Interviewer: The starting design is a nanobody against a carboxypeptidase family protein from Pedobacter.

Target: MKKLSIQFLAAVGLMAGLFAFQSAKDGAIQGTVVPAEGASVVMAISGRDTVRAEINTGAFMLSKVKPGTYTVWFKGIAPYKDTSVEAVAVVEGSTTDVGAVKLLQ

Starting nanobody: EVQLVESGGGLVQPGGSLRLSCTASGMTFFYYYMGWYRQAPGNQRELAATIKSSGSTEYADSVKGRFTISRDKNTVYLQMNSLKPEDTAVYYCHLRVYDESGYPEDYWGQGTQVTVSS

Predicted structure:
């Protein structure tokens, strides 16, 4: 059991290392959706710049997001409607947390 | 194939009103927004107004308070009130669509002339 914990910590360390290799000029957007299974895809949109992620288990991370102001859009799964969060600011080297996004019917 | 059908342009006196419309057809869109750009003679094409799927709007400073953009399904309208000679331009319907991979594409109408003669 302790070998599994060591391997988990090593995997977390590698993921942190991968984030360290990303440009310091980029940011990220994170958050959750409620209910967790209510949306399948999230996109951050600023003009022609887009970043997409699938939402699994209700959590998402949009990585390598250029600094700017974004619409963060969620593709709803019926009966939930598509939802957006407007004016999401992304600054270099930071992760913007949009919190828990309540999906509407 | 995506098609944009525009109408509503014309000649009007200063202080008058016109209403432009544009209907998009030809495919199902993942995420999109529509708007109007305008191009006066000798100038670059510039944004006049846009409306997102959420209903959120954006206007050029020069038209705020005089122009109102609205949408009903896949038809966008531009109500232009208190028209001025500097509003004279070709007005282009604009559709921006994003596919499921987030790839953006732009579609443009053929343009409709708006002339405000003093």
């Amino acid at each position: 059991m302790k070998k599994l914990s060591i391997q988990f910590l090593a995997a977390v360390g590698l993921m942190a290392g991968l984030f360290a290799f990303q440009s310091a000029k980029d940011g990220a957007i994170q958050g959750t959706v409620v209910p967790a299974e209510g949306a399948s895809v999230v996109m951050a949109i600023s003009g022609r710049d887009t970043v997409r992620a699938e939402i699994n288990t209700g959590a998402f991370m949009l990585s390598k997001v250029k600094p700017g102001t974004y619409t963060v859009w969620f593709k709803g799964i019926a009966p939930y409607k598509d939802t957006s969060v407007e004016a999401v600011a992304v600054v270099e080297g930071s992760t913007t947390d949009v919190g828990a996004v309540k999906l509407l019917q | 194939e995506v098609q944009l059908v525009e109408s509503g342009g014309g000649l009007v006196q200063p202080g008058g009103s016109l209403r432009l419309s544009c209907t998009a057809s030809g495919m199902t869109f993942f995420y999109y927004y529509m708007g109007w750009y305008r191009q006066a003679p000798g100038n670059q094409r510039e944004l006049a107004a846009t409306i997102k799927s959420s209903g959120s709007t954006e206007y050029a400073d020069s038209v705020k308070g005089r122009f109102t953009i609205s949408r009903d399904k896949n038809t966008v309208y531009l109500q232009m009130n208190s028209l001025k000679p500097e509003d004279t331009a070709v007005y282009y319907c604009h559709l921006r669509v994003y596919d499921e991979s987030g790839y953006p594409e732009d579609y443009w109408g053929q343009g409709t002339q708006v002339t405000v003669s003093s």

How does it sit?

Designer: All structures and effects on binding here are predictions, not laboratory measurements. With each chain numbered sequentially, the binder's F30 and Y31 in CDR1 cover the target's M43, I45, W73 and K75. In CDR2, K52 and S54 reach the target's E86, while CDR3 runs along its G47, R48, T50 and R52.

Interviewer: The first trial is R96Q. The binder's R96 in CDR3 sits near the target's R48, positive beside positive. What happens?

Designer: Predicted affinity is essentially unchanged, so the start remains the baseline, our best design so far. Q96 only grazes the target's G47 and R48. The binder's F30 and S53 gain contacts, but its K52 loses its bonds, which may offset any relief from repulsion.

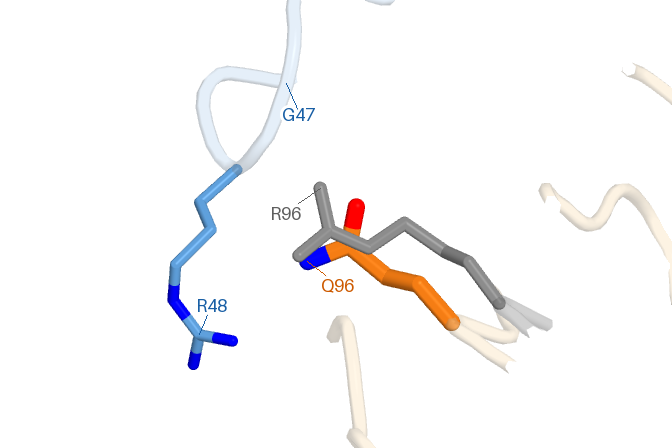
R96Q beside the target's G47 and R48, with the old side chain gray, the new one orange and target residues blue. Each close-up shows one of several predicted models, with close polar atoms joined by dashes; the description keeps to bonds found in a majority of the models.

Interviewer: What about P104E, where the CDR3 proline rests against the target's R48?

Designer: Predicted affinity falls sharply, and the binder has no reliable placement. Glutamate might seem a natural partner for arginine, but proline's ring and backbone rigidity may matter more.

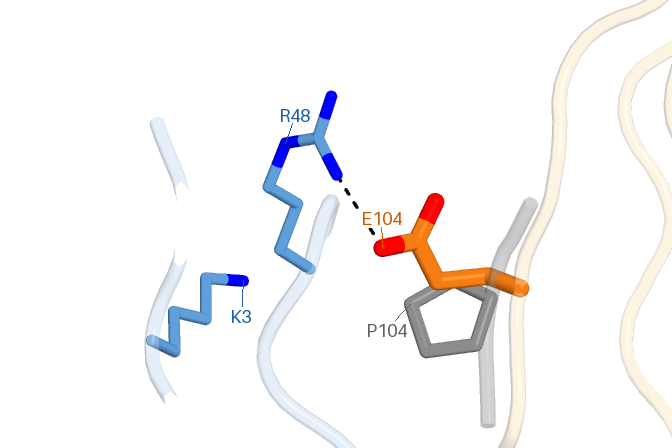
P104E with the target's K3 and R48.

Interviewer: The binder's K52 hydrogen bonds to the target's T71 and forms a salt bridge with its E86. How does K52R fare?

Designer: It lowers predicted affinity and leaves the pose uncertain. The charge survives, so lysine's compact tip probably fits between those partners better than arginine's broad, flat one.

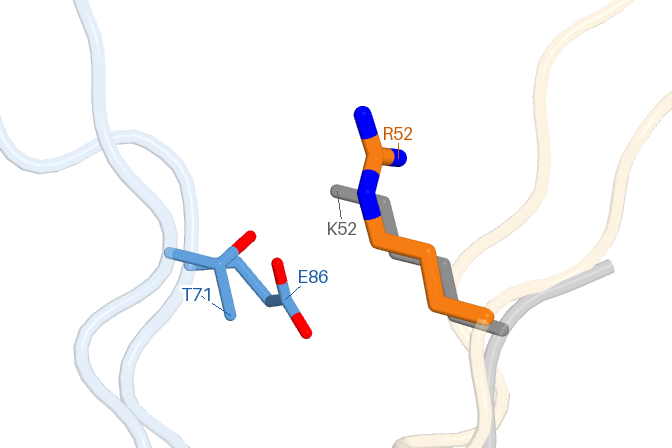
K52R with the target's T71 and E86.

Interviewer: G102L changes a CDR3 glycine whose backbone hydrogen bonds to the target's T50. What follows?

Designer: A fall in predicted affinity, without a dependable pose. Leucine may crowd this close approach or resist a backbone shape that glycine adopts easily.

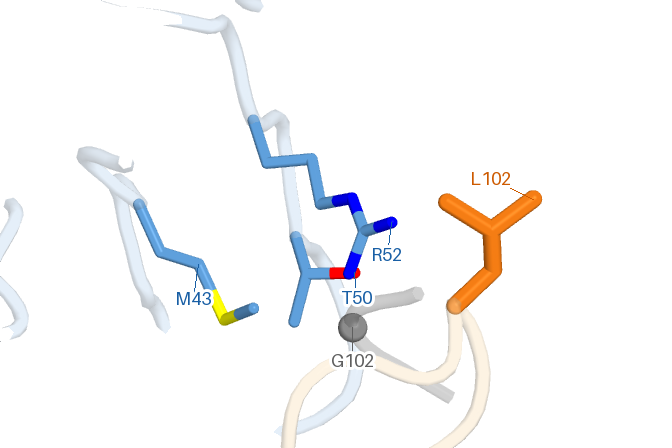
G102L with the target's M43, T50 and R52.

Interviewer: Nearby, the binder's E100 makes a backbone hydrogen bond to the target's R52. What does E100P do?

Designer: Predicted affinity falls steeply, and the docking becomes unclear. Proline lacks an amide hydrogen and restricts the backbone, and either could disturb that bond.

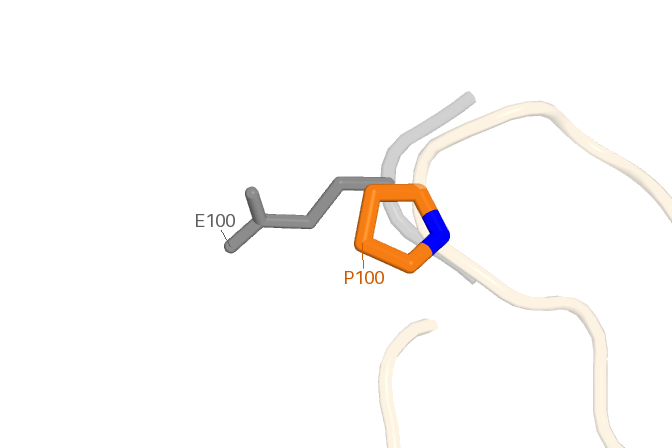
E100P, with no target residue near enough to draw.

Interviewer: And G102W, at the glycine bonded to the target's T50?

Designer: The fall in predicted affinity is large, with no trustworthy arrangement. Tryptophan does worse than leucine, which suggests little room for a side chain.

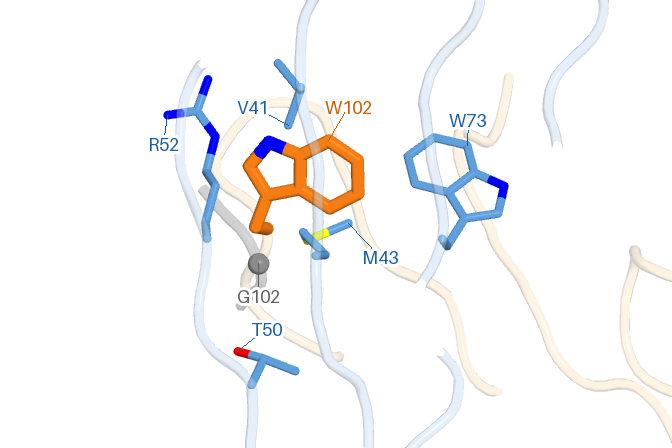
G102W laid onto the earlier design's pose, with the target's V41, M43, T50, R52 and W73.

Interviewer: In CDR1, Y31 packs against the target's I45 and W73. What comes of Y31W?

Designer: Predicted affinity falls a long way, and the binder's position is in doubt. Tryptophan is still aromatic, but its larger ring system may not fit tyrosine's space.

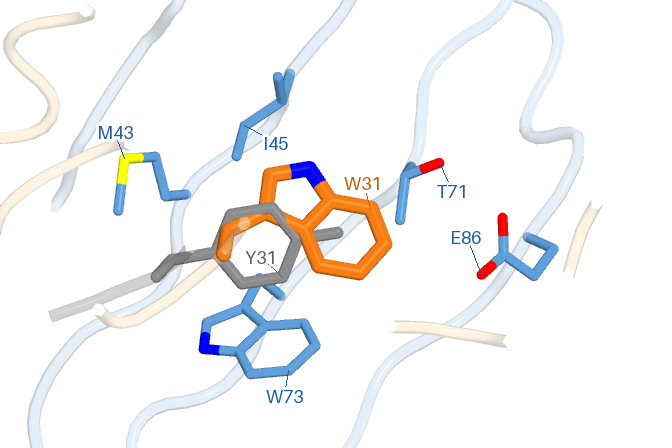
Y31W with the target's M43, I45, T71, W73 and E86.

Interviewer: Y31V puts a smaller residue against the same I45 and W73. What then?

Designer: Predicted affinity falls, though less steeply, and the pose is unresolved. Valine probably cannot cover the same surface. With both larger and smaller residues losing, the fit looks specific.

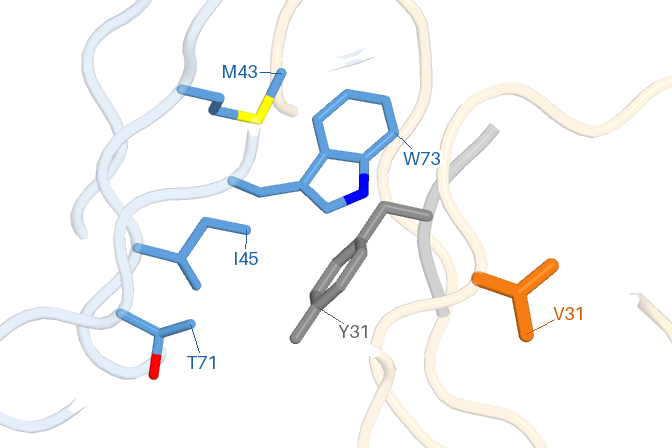
Y31V with the target's M43, I45, T71 and W73.

Interviewer: S56L changes a CDR2 serine that only brushes the target's E86. What is the result?

Designer: Predicted affinity rises greatly, and S56L becomes the baseline. Leucine packs against E86. Glutamate has a short hydrocarbon stretch beneath its charge, and leucine may cover it while sheltering the salt bridge from the binder's K52.

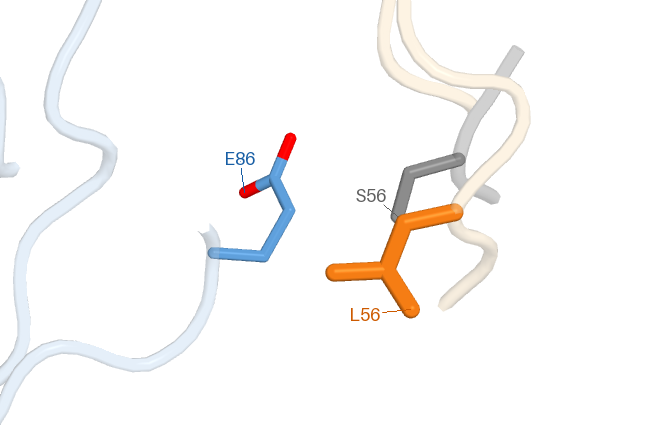
S56L with the target's E86.

Interviewer: On that baseline, what about Y31F, removing the hydroxyl from the ring that meets the target's I45 and W73?

Designer: Predicted affinity falls heavily, and no convincing pose emerges. The hydroxyl seems to matter, although tyrosine's packing contacts don't explain why.

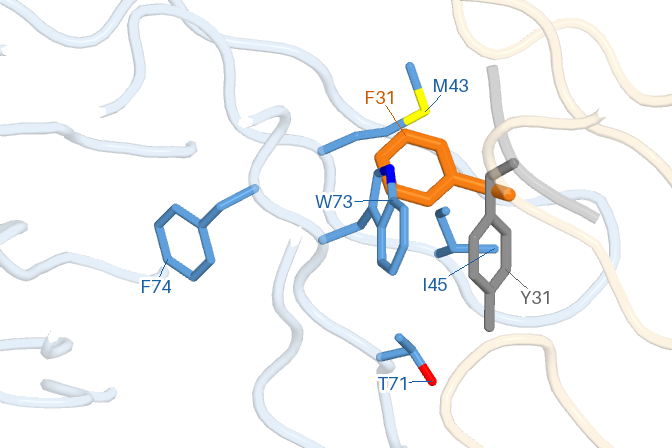
Y31F laid onto the earlier design's pose, with the target's M43, I45, T71, W73 and F74.

Interviewer: P104T replaces the proline lying against the target's R48. How does that go?

Designer: Predicted affinity falls. Threonine hydrogen bonds to R48, but the proline's packing is gone, and the binder's S54 stops packing against the target's E86. As with glutamate, a polar partner seems a poor substitute for the rigid ring.

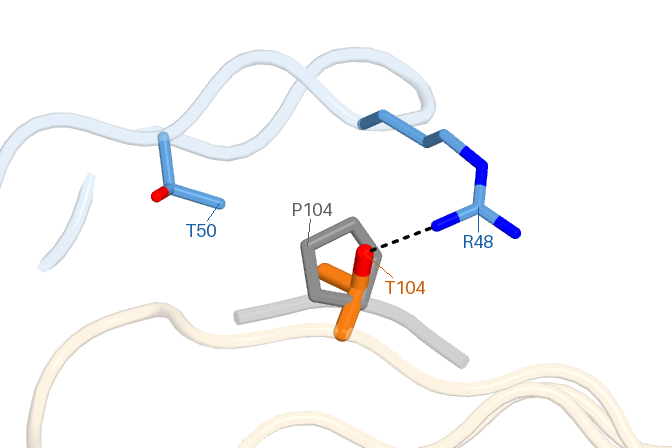
P104T with the target's R48 and T50.

Interviewer: Its neighbor Y103 makes only glancing contact with the target's R48. What does Y103W bring?

Designer: A large fall in predicted affinity, with the docking left unsettled. So light a contact doesn't explain that; perhaps tyrosine helps shape CDR3.

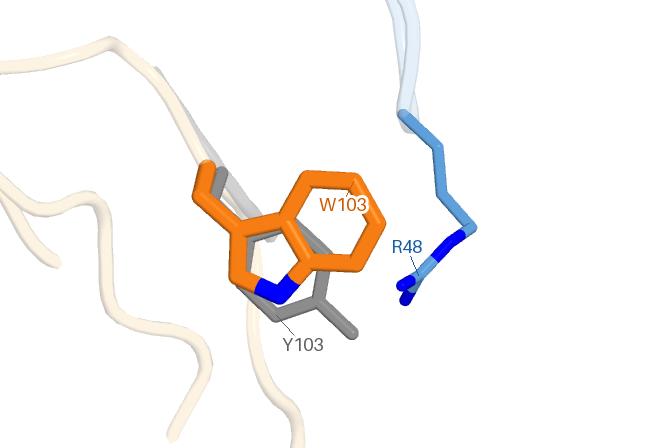
Y103W with the target's R48.

Interviewer: The binder's S54 now both hydrogen bonds to the target's E86 and packs against it. What about S54R?

Designer: Predicted affinity falls sharply, and there is no credible placement. Despite its complementary charge, arginine may be too long for a spot that serine already reaches, and it adds a positive charge near the binder's K52.

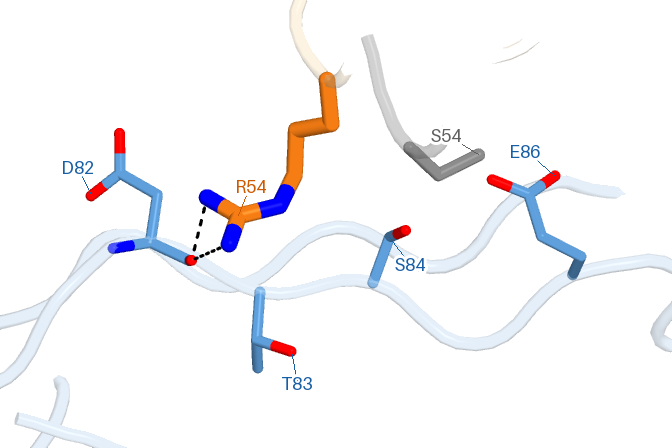
S54R with the target's D82, T83, S84 and E86.

Interviewer: S53P alters a CDR2 serine that just skims the target's W73. What happens?

Designer: There is a large rise in predicted affinity, making S53P/S56L the baseline. Proline packs against W73. Its ring suits an aromatic face, and it may also steady the loop between the binder's K52 and S54.

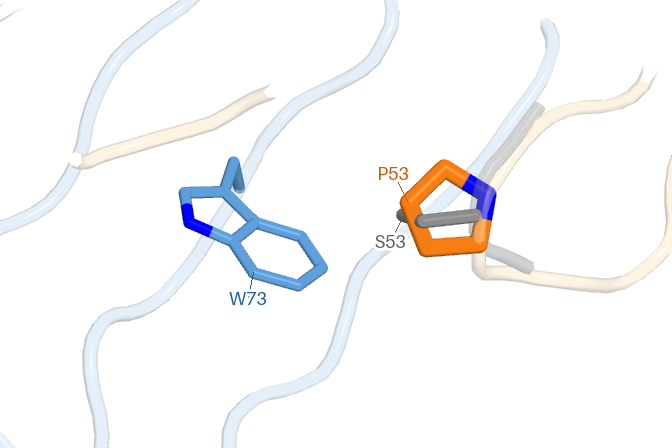
S53P with the target's W73.

Interviewer: With that baseline, how does Y31F fare? The tyrosine still lies against the target's I45 and W73.

Designer: Again predicted affinity falls steeply. Phenylalanine keeps that packing, but the binder's F30 loses its contact with the target's V41 and its backbone hydrogen bond to W73. The binder's S54 also stops packing against E86. Tyrosine may help seat the surrounding loops, which could explain why all its replacements lose.

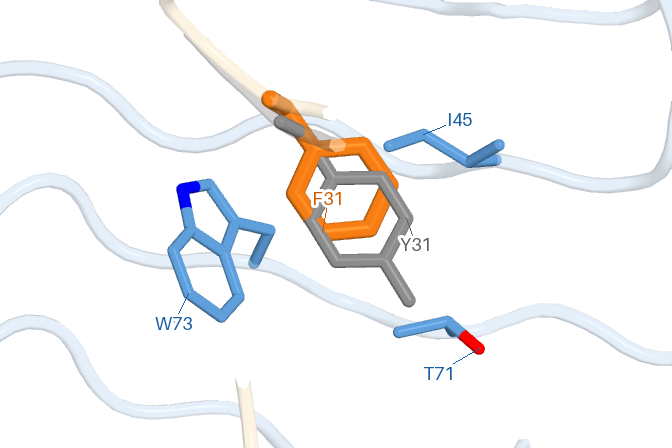
Y31F with the target's I45, T71 and W73.

Interviewer: K52N swaps the lysine bonded to the target's T71 and E86 for a shorter, neutral residue. With what effect?

Designer: Predicted affinity falls by a wide margin. Asparagine hydrogen bonds to E86, but the salt bridge and T71 bond disappear. The binder's S54 gains a hydrogen bond to the target's S84 and loses its packing on E86. Taken with K52R, this suggests that both charge and shape matter.

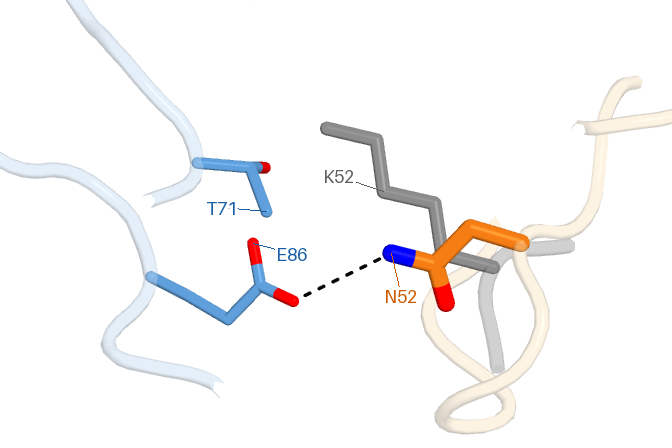
K52N with the target's T71 and E86.

Interviewer: In CDR3, Y98 packs against the target's I45 and T50 and hydrogen bonds to its G47 backbone. What does Y98N do?

Designer: It brings a steep fall in predicted affinity and an indeterminate pose. Asparagine can hydrogen bond, but probably lacks the reach and broad surface to do both jobs.

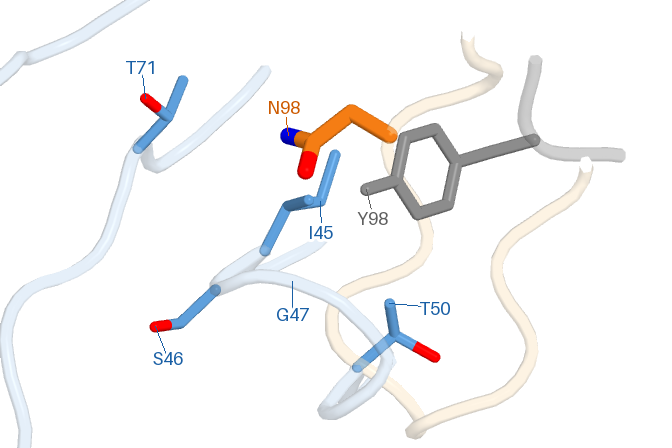
Y98N laid onto the earlier design's pose, with the target's I45, S46, G47, T50 and T71.

Interviewer: F29G removes a CDR1 ring that scarcely meets the target's K75. What changes?

Designer: Predicted affinity holds about level, and the baseline keeps F29. Glycine makes similarly faint contact with K75, so the ring seems to add little at the interface.

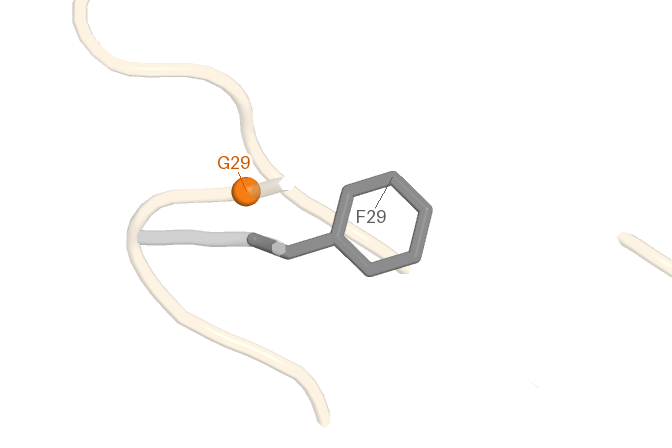
F29G, with no target residue close enough to draw.

Interviewer: Which design comes out best overall?

Designer: S53P/S56L, with predicted affinity far above the start and a confidently modelled interface.

Its sequence is: EVQLVESGGGLVQPGGSLRLSCTASGMTFFYYYMGWYRQAPGNQRELAATIKPSGLTEYADSVKGRFTISRDKNTVYLQMNSLKPEDTAVYYCHLRVYDESGYPEDYWGQGTQVTVSS

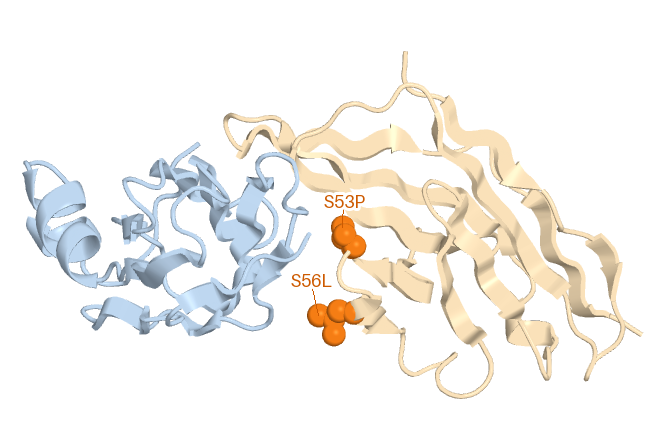
The whole final complex, with the target pale blue, the binder pale orange and the side chains that differ from the start as orange spheres.

Interviewer: What does this target want from a binder?

Designer: The predictions favor aromatic cover for the target's strand surface. The binder's F30 lies across V41, M43, W73 and K75, though it is never varied. Tyrosine is preferred at binder position 31, against I45 and W73, and at 98, where it combines packing with a hydrogen bond to G47.

Around the target's E86, they favor the binder's lysine at 52 for the salt bridge, serine at 54 for a close hydrogen bond and leucine at 56 for packing, with proline at 53 against the target's W73. Both gains replace a lightly contacting serine with a nonpolar residue that packs.

In CDR3, they favor keeping the backbone bonds from E100 and G102 to the target's R52 and T50, and P104 against its R48. They argue against proline at binder position 100, bulk at 102, tryptophan at 103 and even conservative swaps at 31 or 52. An opposite charge nearby is not enough reason for a mutation, as P104E and S54R both lower predicted affinity.